# Side-chain replacements in a minibinder against a SiaC family protein

The target is a SiaC family regulatory phosphoprotein domain-containing protein from a Crocinitomicaceae bacterium.

Target sequence: MENLSIENTKSTPKVIGNTESCSLIMSGNLFPENSIIFFKPIYNWITELSKNRDQFELEFELNYISSSSVIQILKAMQLVEELYPTEKIKFKWKYEVDDEDIQKLGEEFEKLTKSSMDLIEVDC

The starting design is a helical minibinder of 68 residues: SEVIEAVEEVIEEPIEELERKPSLDRRIELLRLVAAFMNTKAAGGPGAEEKMEEILRKLRELLAKIRQ

Computed backbone of the complex, before any changes:
């Protein structure tokens, strides 16, 4: 299977999925016109990778997250937890120190998931 | 099950983003309701259907507020 690469726009993030490191990184703004359509290739890639890999890292570095997109992030995290062993999953949530909304969303995702999550403060 | 299908239809329906800056509290409440549904569906057991019906009602109320 191939790596996943989606270029960012003003309203959608850059997405990089790497088959060798078993990781997916999403960075930028996340308010697509249709969040379900935007996430479909991401769900498919995570699922296809799980057929031959038993570890996964999912990283978010988002500046803005729409209401529909928070649902899709939760579904992505739960899909990873369904397909990969909990002890081999890592979630990474990066937030700027001045972005209380993004920080608190990350804290909520940490409470709602079972896997290890790193809440990472960044200076940008 | 009919209630599971109804909840999945609600959460899979595109949410019109009518707010310029969506409320943090509403996003957190939305997340908690969806997580509660998924956990209830996975666990099953007695009372699961009744609990999922309650979650569906709350989701519909919350989404109505978001669309205003």
């Amino acid at each position: 299977m191939e790596n996943l690469s989606i270029e960012n726009t003003k309203s959608t993030p850059k997405v990089i999925g790497n088959t060798e490191s078993c990781s997916l990184i999403m960075s930028g703004n996340l308010f697509p016109e249709n969040s379900i359509i935007f996430f479909k290739p991401i769900y498919n890639w995570i699922t296809e990778l799980s057929k031959n890999r038993d570890q996964f890292e999912l990283e978010f570095e988002l500046n803005y997250i729409s209401s529909s997109s928070v649902i899709q992030i939760l579904k992505a995290m739960q899909l990873v937890e369904e397909l990969y062993p909990t002890e081999k999953i890592k979630f990474k949530w990066k937030y700027e120190v001045d972005d209380e909304d993004i920080q608190k969303l990350g804290e909520e995702f940490e409470k709602l998931t079972k896997s290890s999550m790193d809440l990472i403060e960044v200076d940008c | 099950s009919e209630v599971i299908e109804a909840v999945e239809e609600v959460i899979e329906e595109p949410i019109e983003e009518l707010e310029r800056k969506p409320s943090l509290d509403r996003r957190i409440e939305l997340l908690r309701l969806v997580a509660a549904f998924m956990n209830t569906k996975a666990a099953g057991g007695p009372g699961a259907e009744e609990k999922m019906e309650e979650i569906l009602r709350k989701l519909r109320e919350l989404l109505a507020k978001i669309r205003q």

The binder's second helix supplies most of the interface. Its Leu30, Leu31, Val34 and Ala35 cover a nonpolar patch formed by target Val70, Ile71, Leu74, Phe109 and Leu112, while its Arg27 and Arg32 form salt bridges with target Asp101 and Glu108. The first helix and the following loop lie beside target Tyr64 and Ser66 to Ser68.

All structures and outcomes here are computed, so experiments could tell a different story.

## 1. Leu31→Tyr

This replacement in the second helix is predicted to be strongly deleterious. Leu31 nestles against target Val70, Leu74 and Phe109, whereas the tyrosine variant cannot be placed reliably on the target. A rigid ring with a polar tip probably fits this patch poorly.

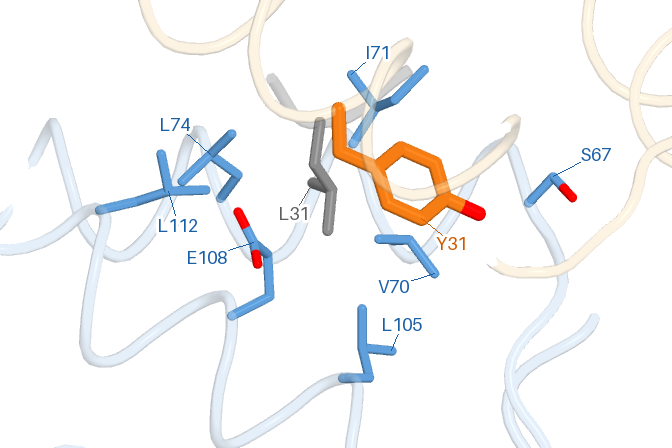
Leu31→Tyr near target Val70, Ile71 and Leu74, with the old side chain gray, the new one orange and target residues blue. Throughout, dashed lines are the polar contacts of just the one model drawn; the text follows the consensus of the predictions, so the two can differ.

## 2. Ile11→Leu

Predicted binding is weaker with leucine at this first-helix position. Ile11 only grazes target Ile71 and Gln72. Leucine rests more firmly on Ile71, and binder Glu12 reaches target Ile36, but the backbone of binder Arg20 loses its hydrogen bond to target Tyr64. That loss may outweigh the added packing.

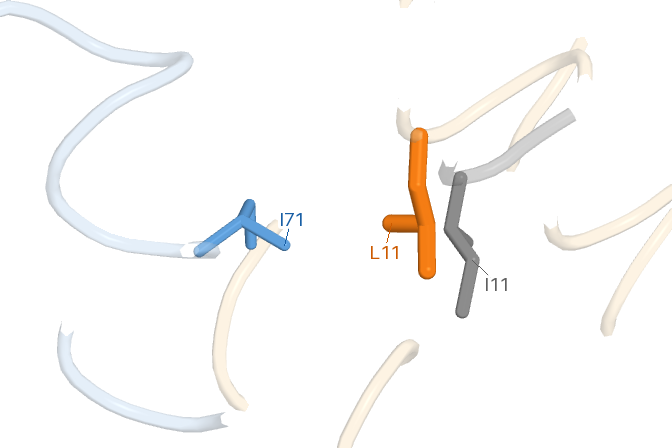
Ile11→Leu beside target Ile71.

## 3. Glu19→Ala

Alanine here in the first helix is predicted to be highly deleterious. Glu19 merely brushes target Tyr64, and alanine makes no lasting contact. So small a change in contacts does not explain the result.

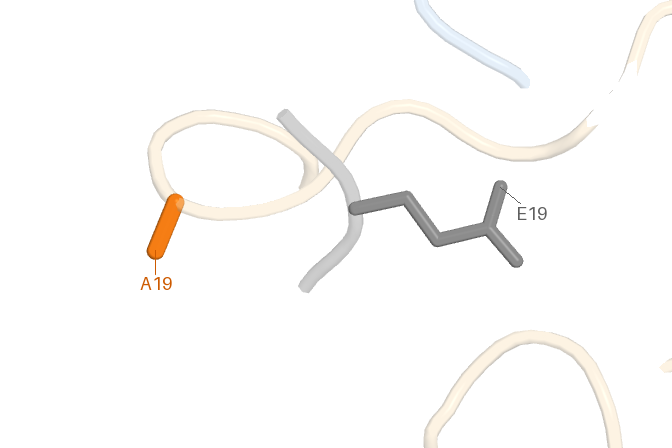
Glu19→Ala, with the old binder superimposed on the new pose and no target residue near enough to draw.

## 4. Glu19→Asp and Leu31→Met

Together, these replacements are predicted to be beneficial. The shorter Asp19 hydrogen-bonds to the backbone of target Ser67. Flexible Met31 keeps target Val70 and Phe109, gives up Leu74, and reaches Glu108 and Leu112. Binder Glu12 also meets target Ile36. Either replacement could account for the gain, and both enter the working design.

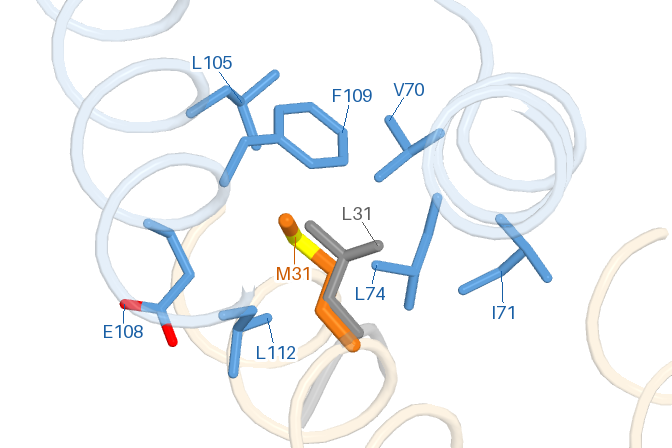
Leu31→Met among target Val70, Glu108, Phe109 and Leu112.

## 5. Ile11→Pro

The proline variant has weaker predicted binding than the working design. The light touch of Ile11 on target Ile71 disappears, although binder Met38 gains target Leu74. Proline lacks a backbone amide hydrogen and may disturb the first helix.

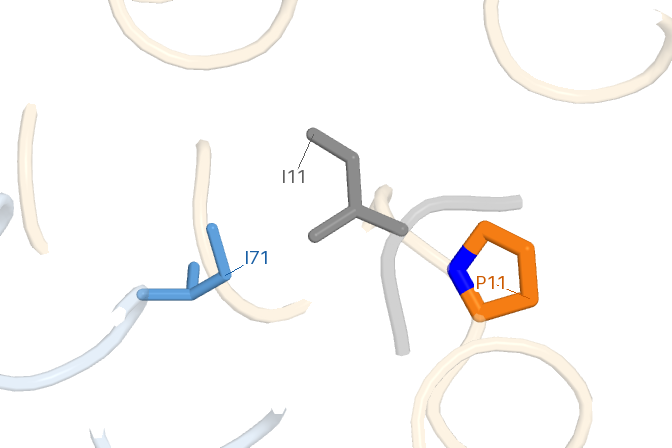
Ile11→Pro near target Ile71.

## 6. Met31→Phe

Predicted binding is much weaker with phenylalanine. The ring retains all of methionine's partners and adds target Leu74, but binder Leu24 and Arg32 lose their packing against target Leu105 and Glu108, respectively. As with tyrosine, the ring may be too bulky for the helix to sit well.

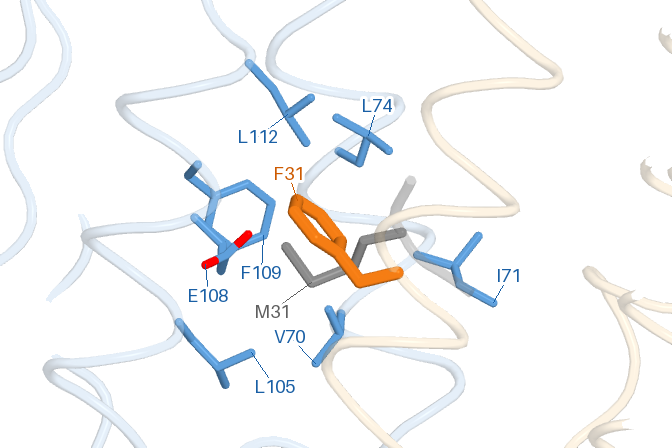
Met31→Phe among target Val70, Leu74, Phe109 and Leu112.

## 7. Ile15→Thr and Leu30→Ile

This pair is predicted to be deleterious. In the first helix, Ile15 leans on target Ser68, while the smaller, polar threonine only skims target Pro32, Glu33 and Ser68. In the second, position 30 contacts target Ile71 with either side chain. Looser packing at 15 is a plausible cause, but the two effects cannot be separated.

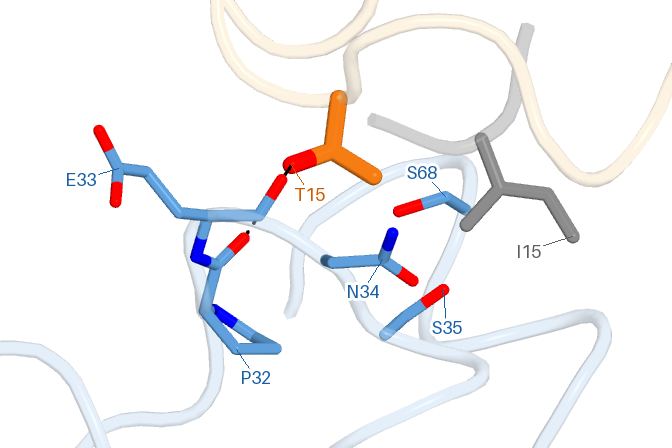
Ile15→Thr near target Pro32, Glu33 and Ser68, with the old binder superimposed on the new pose.

## 8. Ala35→Ser

Serine at this second-helix position makes predicted binding weaker. Both side chains touch target Leu112, while binder Glu12 loses target Ile36. A hydroxyl beside a leucine may give up water without finding a new hydrogen-bond partner.

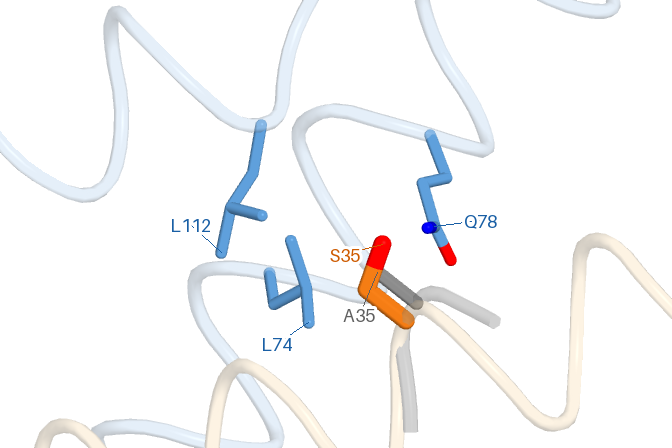
Ala35→Ser near target Leu74, Gln78 and Leu112.

## 9. Met31→His

Histidine is predicted to be strongly deleterious. Methionine lies against target Val70, Glu108, Phe109 and Leu112, but the variant yields no dependable bound arrangement. This is another ring at position 31, and its polarity probably adds to the mismatch.

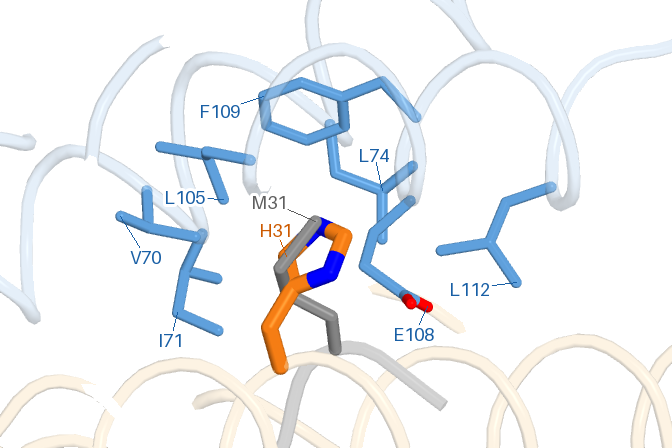
Met31→His near target Val70, Leu74, Phe109 and Leu112.

## 10. Ile28→Tyr

Predicted binding becomes far weaker with this second-helix replacement. Tyrosine keeps isoleucine's contact with target Glu108 and adds Leu105, which binder Met31 also reaches. However, binder Leu24 loses target Lys104 and Leu105, and binder Glu12 loses target Ile36. The larger side chain appears to displace Leu24, one turn away.

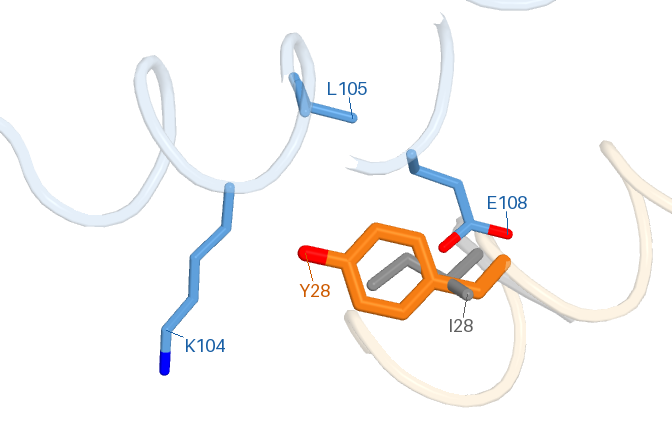
Ile28→Tyr beside target Lys104, Leu105 and Glu108.

## 11. Glu53→Arg

This charge reversal in the third helix is predicted to be strongly beneficial. Neither side chain makes steady contact with the target, and binder Glu12 loses target Ile36, so contacts do not explain the gain. An effect on the binder's fold, or on long-range attraction to the net-negative target, is possible. Arg53 joins the working design.

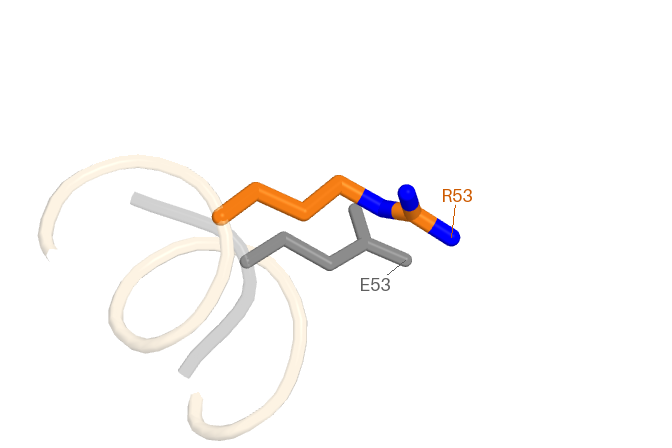
Glu53→Arg, with no target residue close enough to be shown.

## 12. Met38→Lys

Lysine at this second-helix position is predicted to be deleterious. Met38 lies across target Leu74, Lys75 and Gln78, of which lysine keeps only Gln78 while forming a salt bridge with Glu82. The binder shifts, and its Glu12 pairs with target Lys75, but its Ile15 leaves target Ile71 and its Asp19 loses the hydrogen bond to target Ser67. The new salt bridges apparently do not repay these losses.

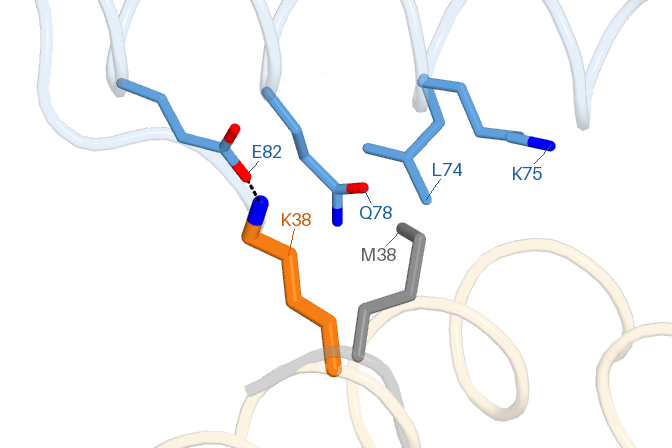
Met38→Lys near target Leu74, Lys75, Gln78 and Glu82.

## 13. Val34→Glu

With glutamate here in the second helix, predicted binding is much weaker. Valine covers target Ile71 and Leu74, whereas glutamate leaves Ile71 and hydrogen-bonds to Gln78. The binder moves, gaining contacts through Arg20 and Arg27 but losing those of Ile15 with target Ile71 and Asp19 with target Ser67. A charge over this nonpolar surface is probably costly.

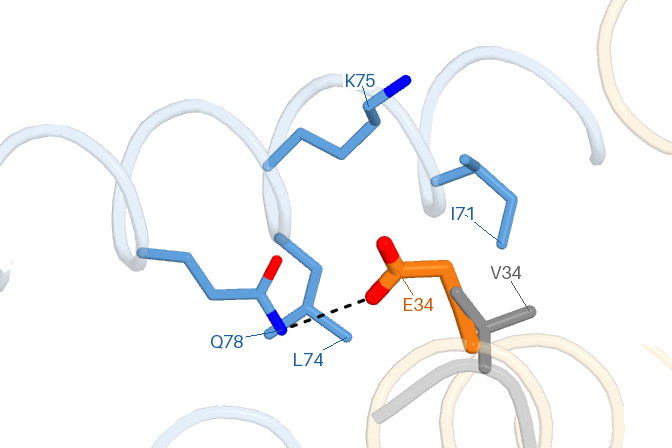
Val34→Glu among target Ile71, Leu74, Lys75 and Gln78.

## 14. Arg32→Lys and Met38→Tyr

The combination is predicted to be highly deleterious. Arg32, despite sitting near the positive target Lys111, forms a salt bridge with target Glu108, which lysine hardly reaches. Tyr38 keeps target Lys75 and Gln78 but loses Leu74. First-helix contacts also rearrange, bringing binder Glu16 near the like-charged target Glu33. Neither replacement can be blamed alone.

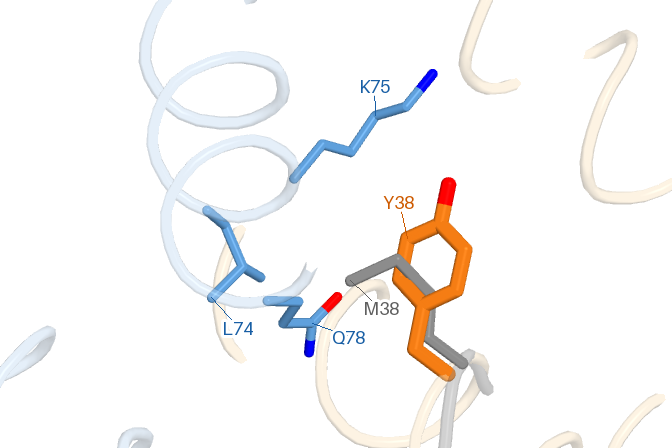
Met38→Tyr beside target Leu74, Lys75 and Gln78.

## 15. Arg27→Leu

Predicted binding is stronger with leucine early in the second helix. Arg27 hydrogen-bonds to target Ser67 and the backbone of Ile65. Leucine gives up these bonds but stays against Ser67 and adds Val70. Binder Met31 gains target Leu105, and the packing of binder Asp19 moves from target Ser67 to Ser68. Extending the nonpolar contact seems worth more than the lost bonds, and Leu27 enters the working design.

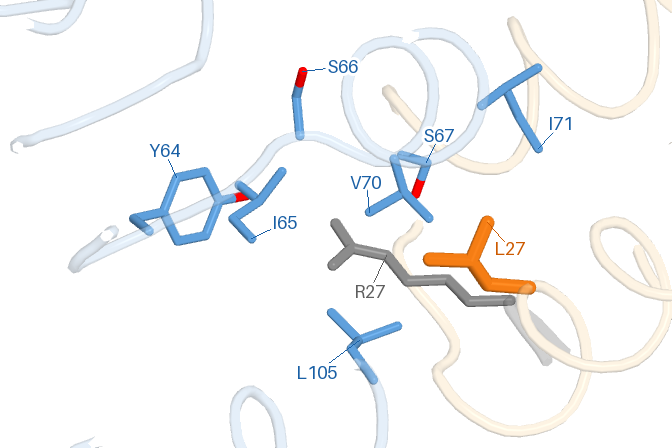
Arg27→Leu near target Ile65, Ser67, Val70 and Leu105.

## 16. Met31→Phe

Now alongside Leu27 and Arg53, phenylalanine is again predicted to be strongly deleterious. It gains target Leu74 but loses Val70 and Leu105. Binder Asp25 forms a salt bridge with target Lys104, while binder Asp19 and Arg32 lose packing against target Ser68 and Glu108, respectively. The repeated result suggests that the ring itself is the problem.

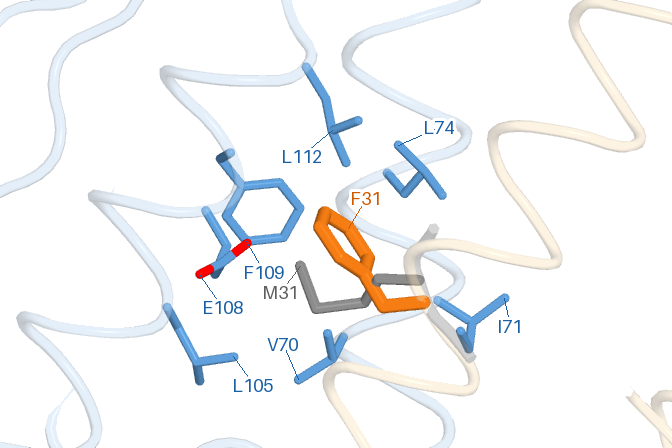
Met31→Phe among target Val70, Leu74, Leu105, Phe109 and Leu112.

## 17. Ile15→Val

Shortening this first-helix side chain makes predicted binding much weaker. Valine keeps target Ser68 and Ile71 and, like binder Glu12, gains target Ile36. Yet binder Asp19 loses packing against target Ser68, and binder Met38 against target Leu74. Isoleucine's extra carbon may help position the binder, though the contacts only partly explain so large an effect.

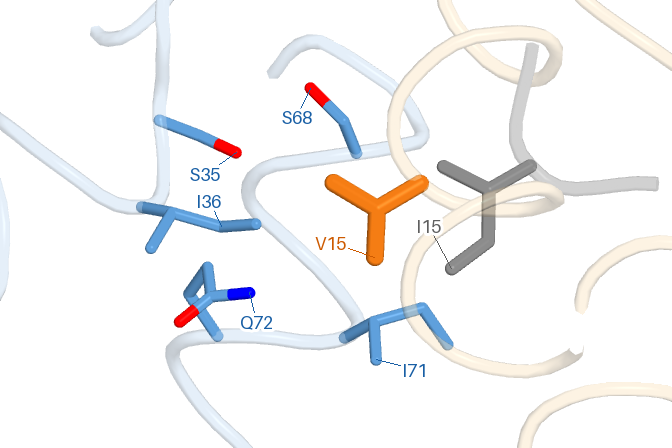
Ile15→Val near target Ile36, Ser68 and Ile71.

## What this target wants from a binder

The best design overall carries Glu19→Asp, Arg27→Leu, Leu31→Met and Glu53→Arg. Its interface is modelled with confidence, and its predicted binding is much stronger than that of the starting design.

Final sequence: SEVIEAVEEVIEEPIEELDRKPSLDRLIELMRLVAAFMNTKAAGGPGAEEKMREILRKLRELLAKIRQ

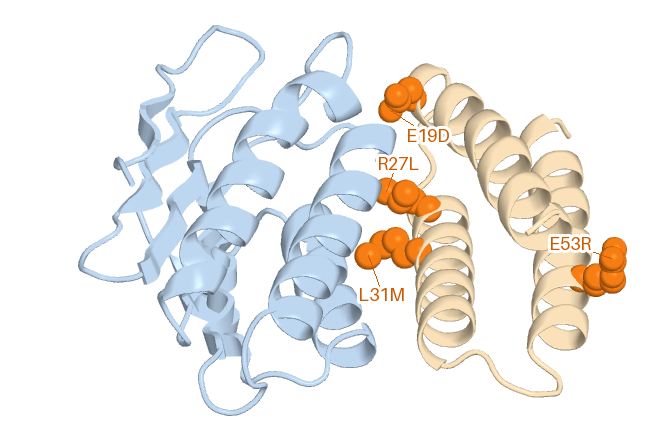
The final complex, with the target pale blue, the binder pale orange and side chains that differ from the start as orange spheres.

The predictions favor a helix with nonpolar, ring-free side chains over target Val70, Ile71, Leu74, Leu105, Phe109 and Leu112. Binder Met31 sits at the center, surrounded by Leu27, Leu30, Val34 and the small Ala35. Leu24 and Ile28 extend the contact toward target Lys104 and Glu108, and Met38 covers the other end at target Leu74, Lys75 and Gln78.

Polar contacts belong at the edges. Binder Asp19 hydrogen-bonds to target Ser67 and Ser68, and binder Arg32 pairs with target Glu108, although neither contribution is isolated. The predictions also favor isoleucine at binder positions 11 and 15, and arginine over glutamate at 53, away from the interface.

They disfavor rings at 31, tyrosine at 28, polar or charged replacements at 34 and 35, lysine at 38, alanine at 19 and smaller side chains at 15. A new contact or salt bridge is no guarantee of stronger predicted binding, especially when neighboring residues lose their hold.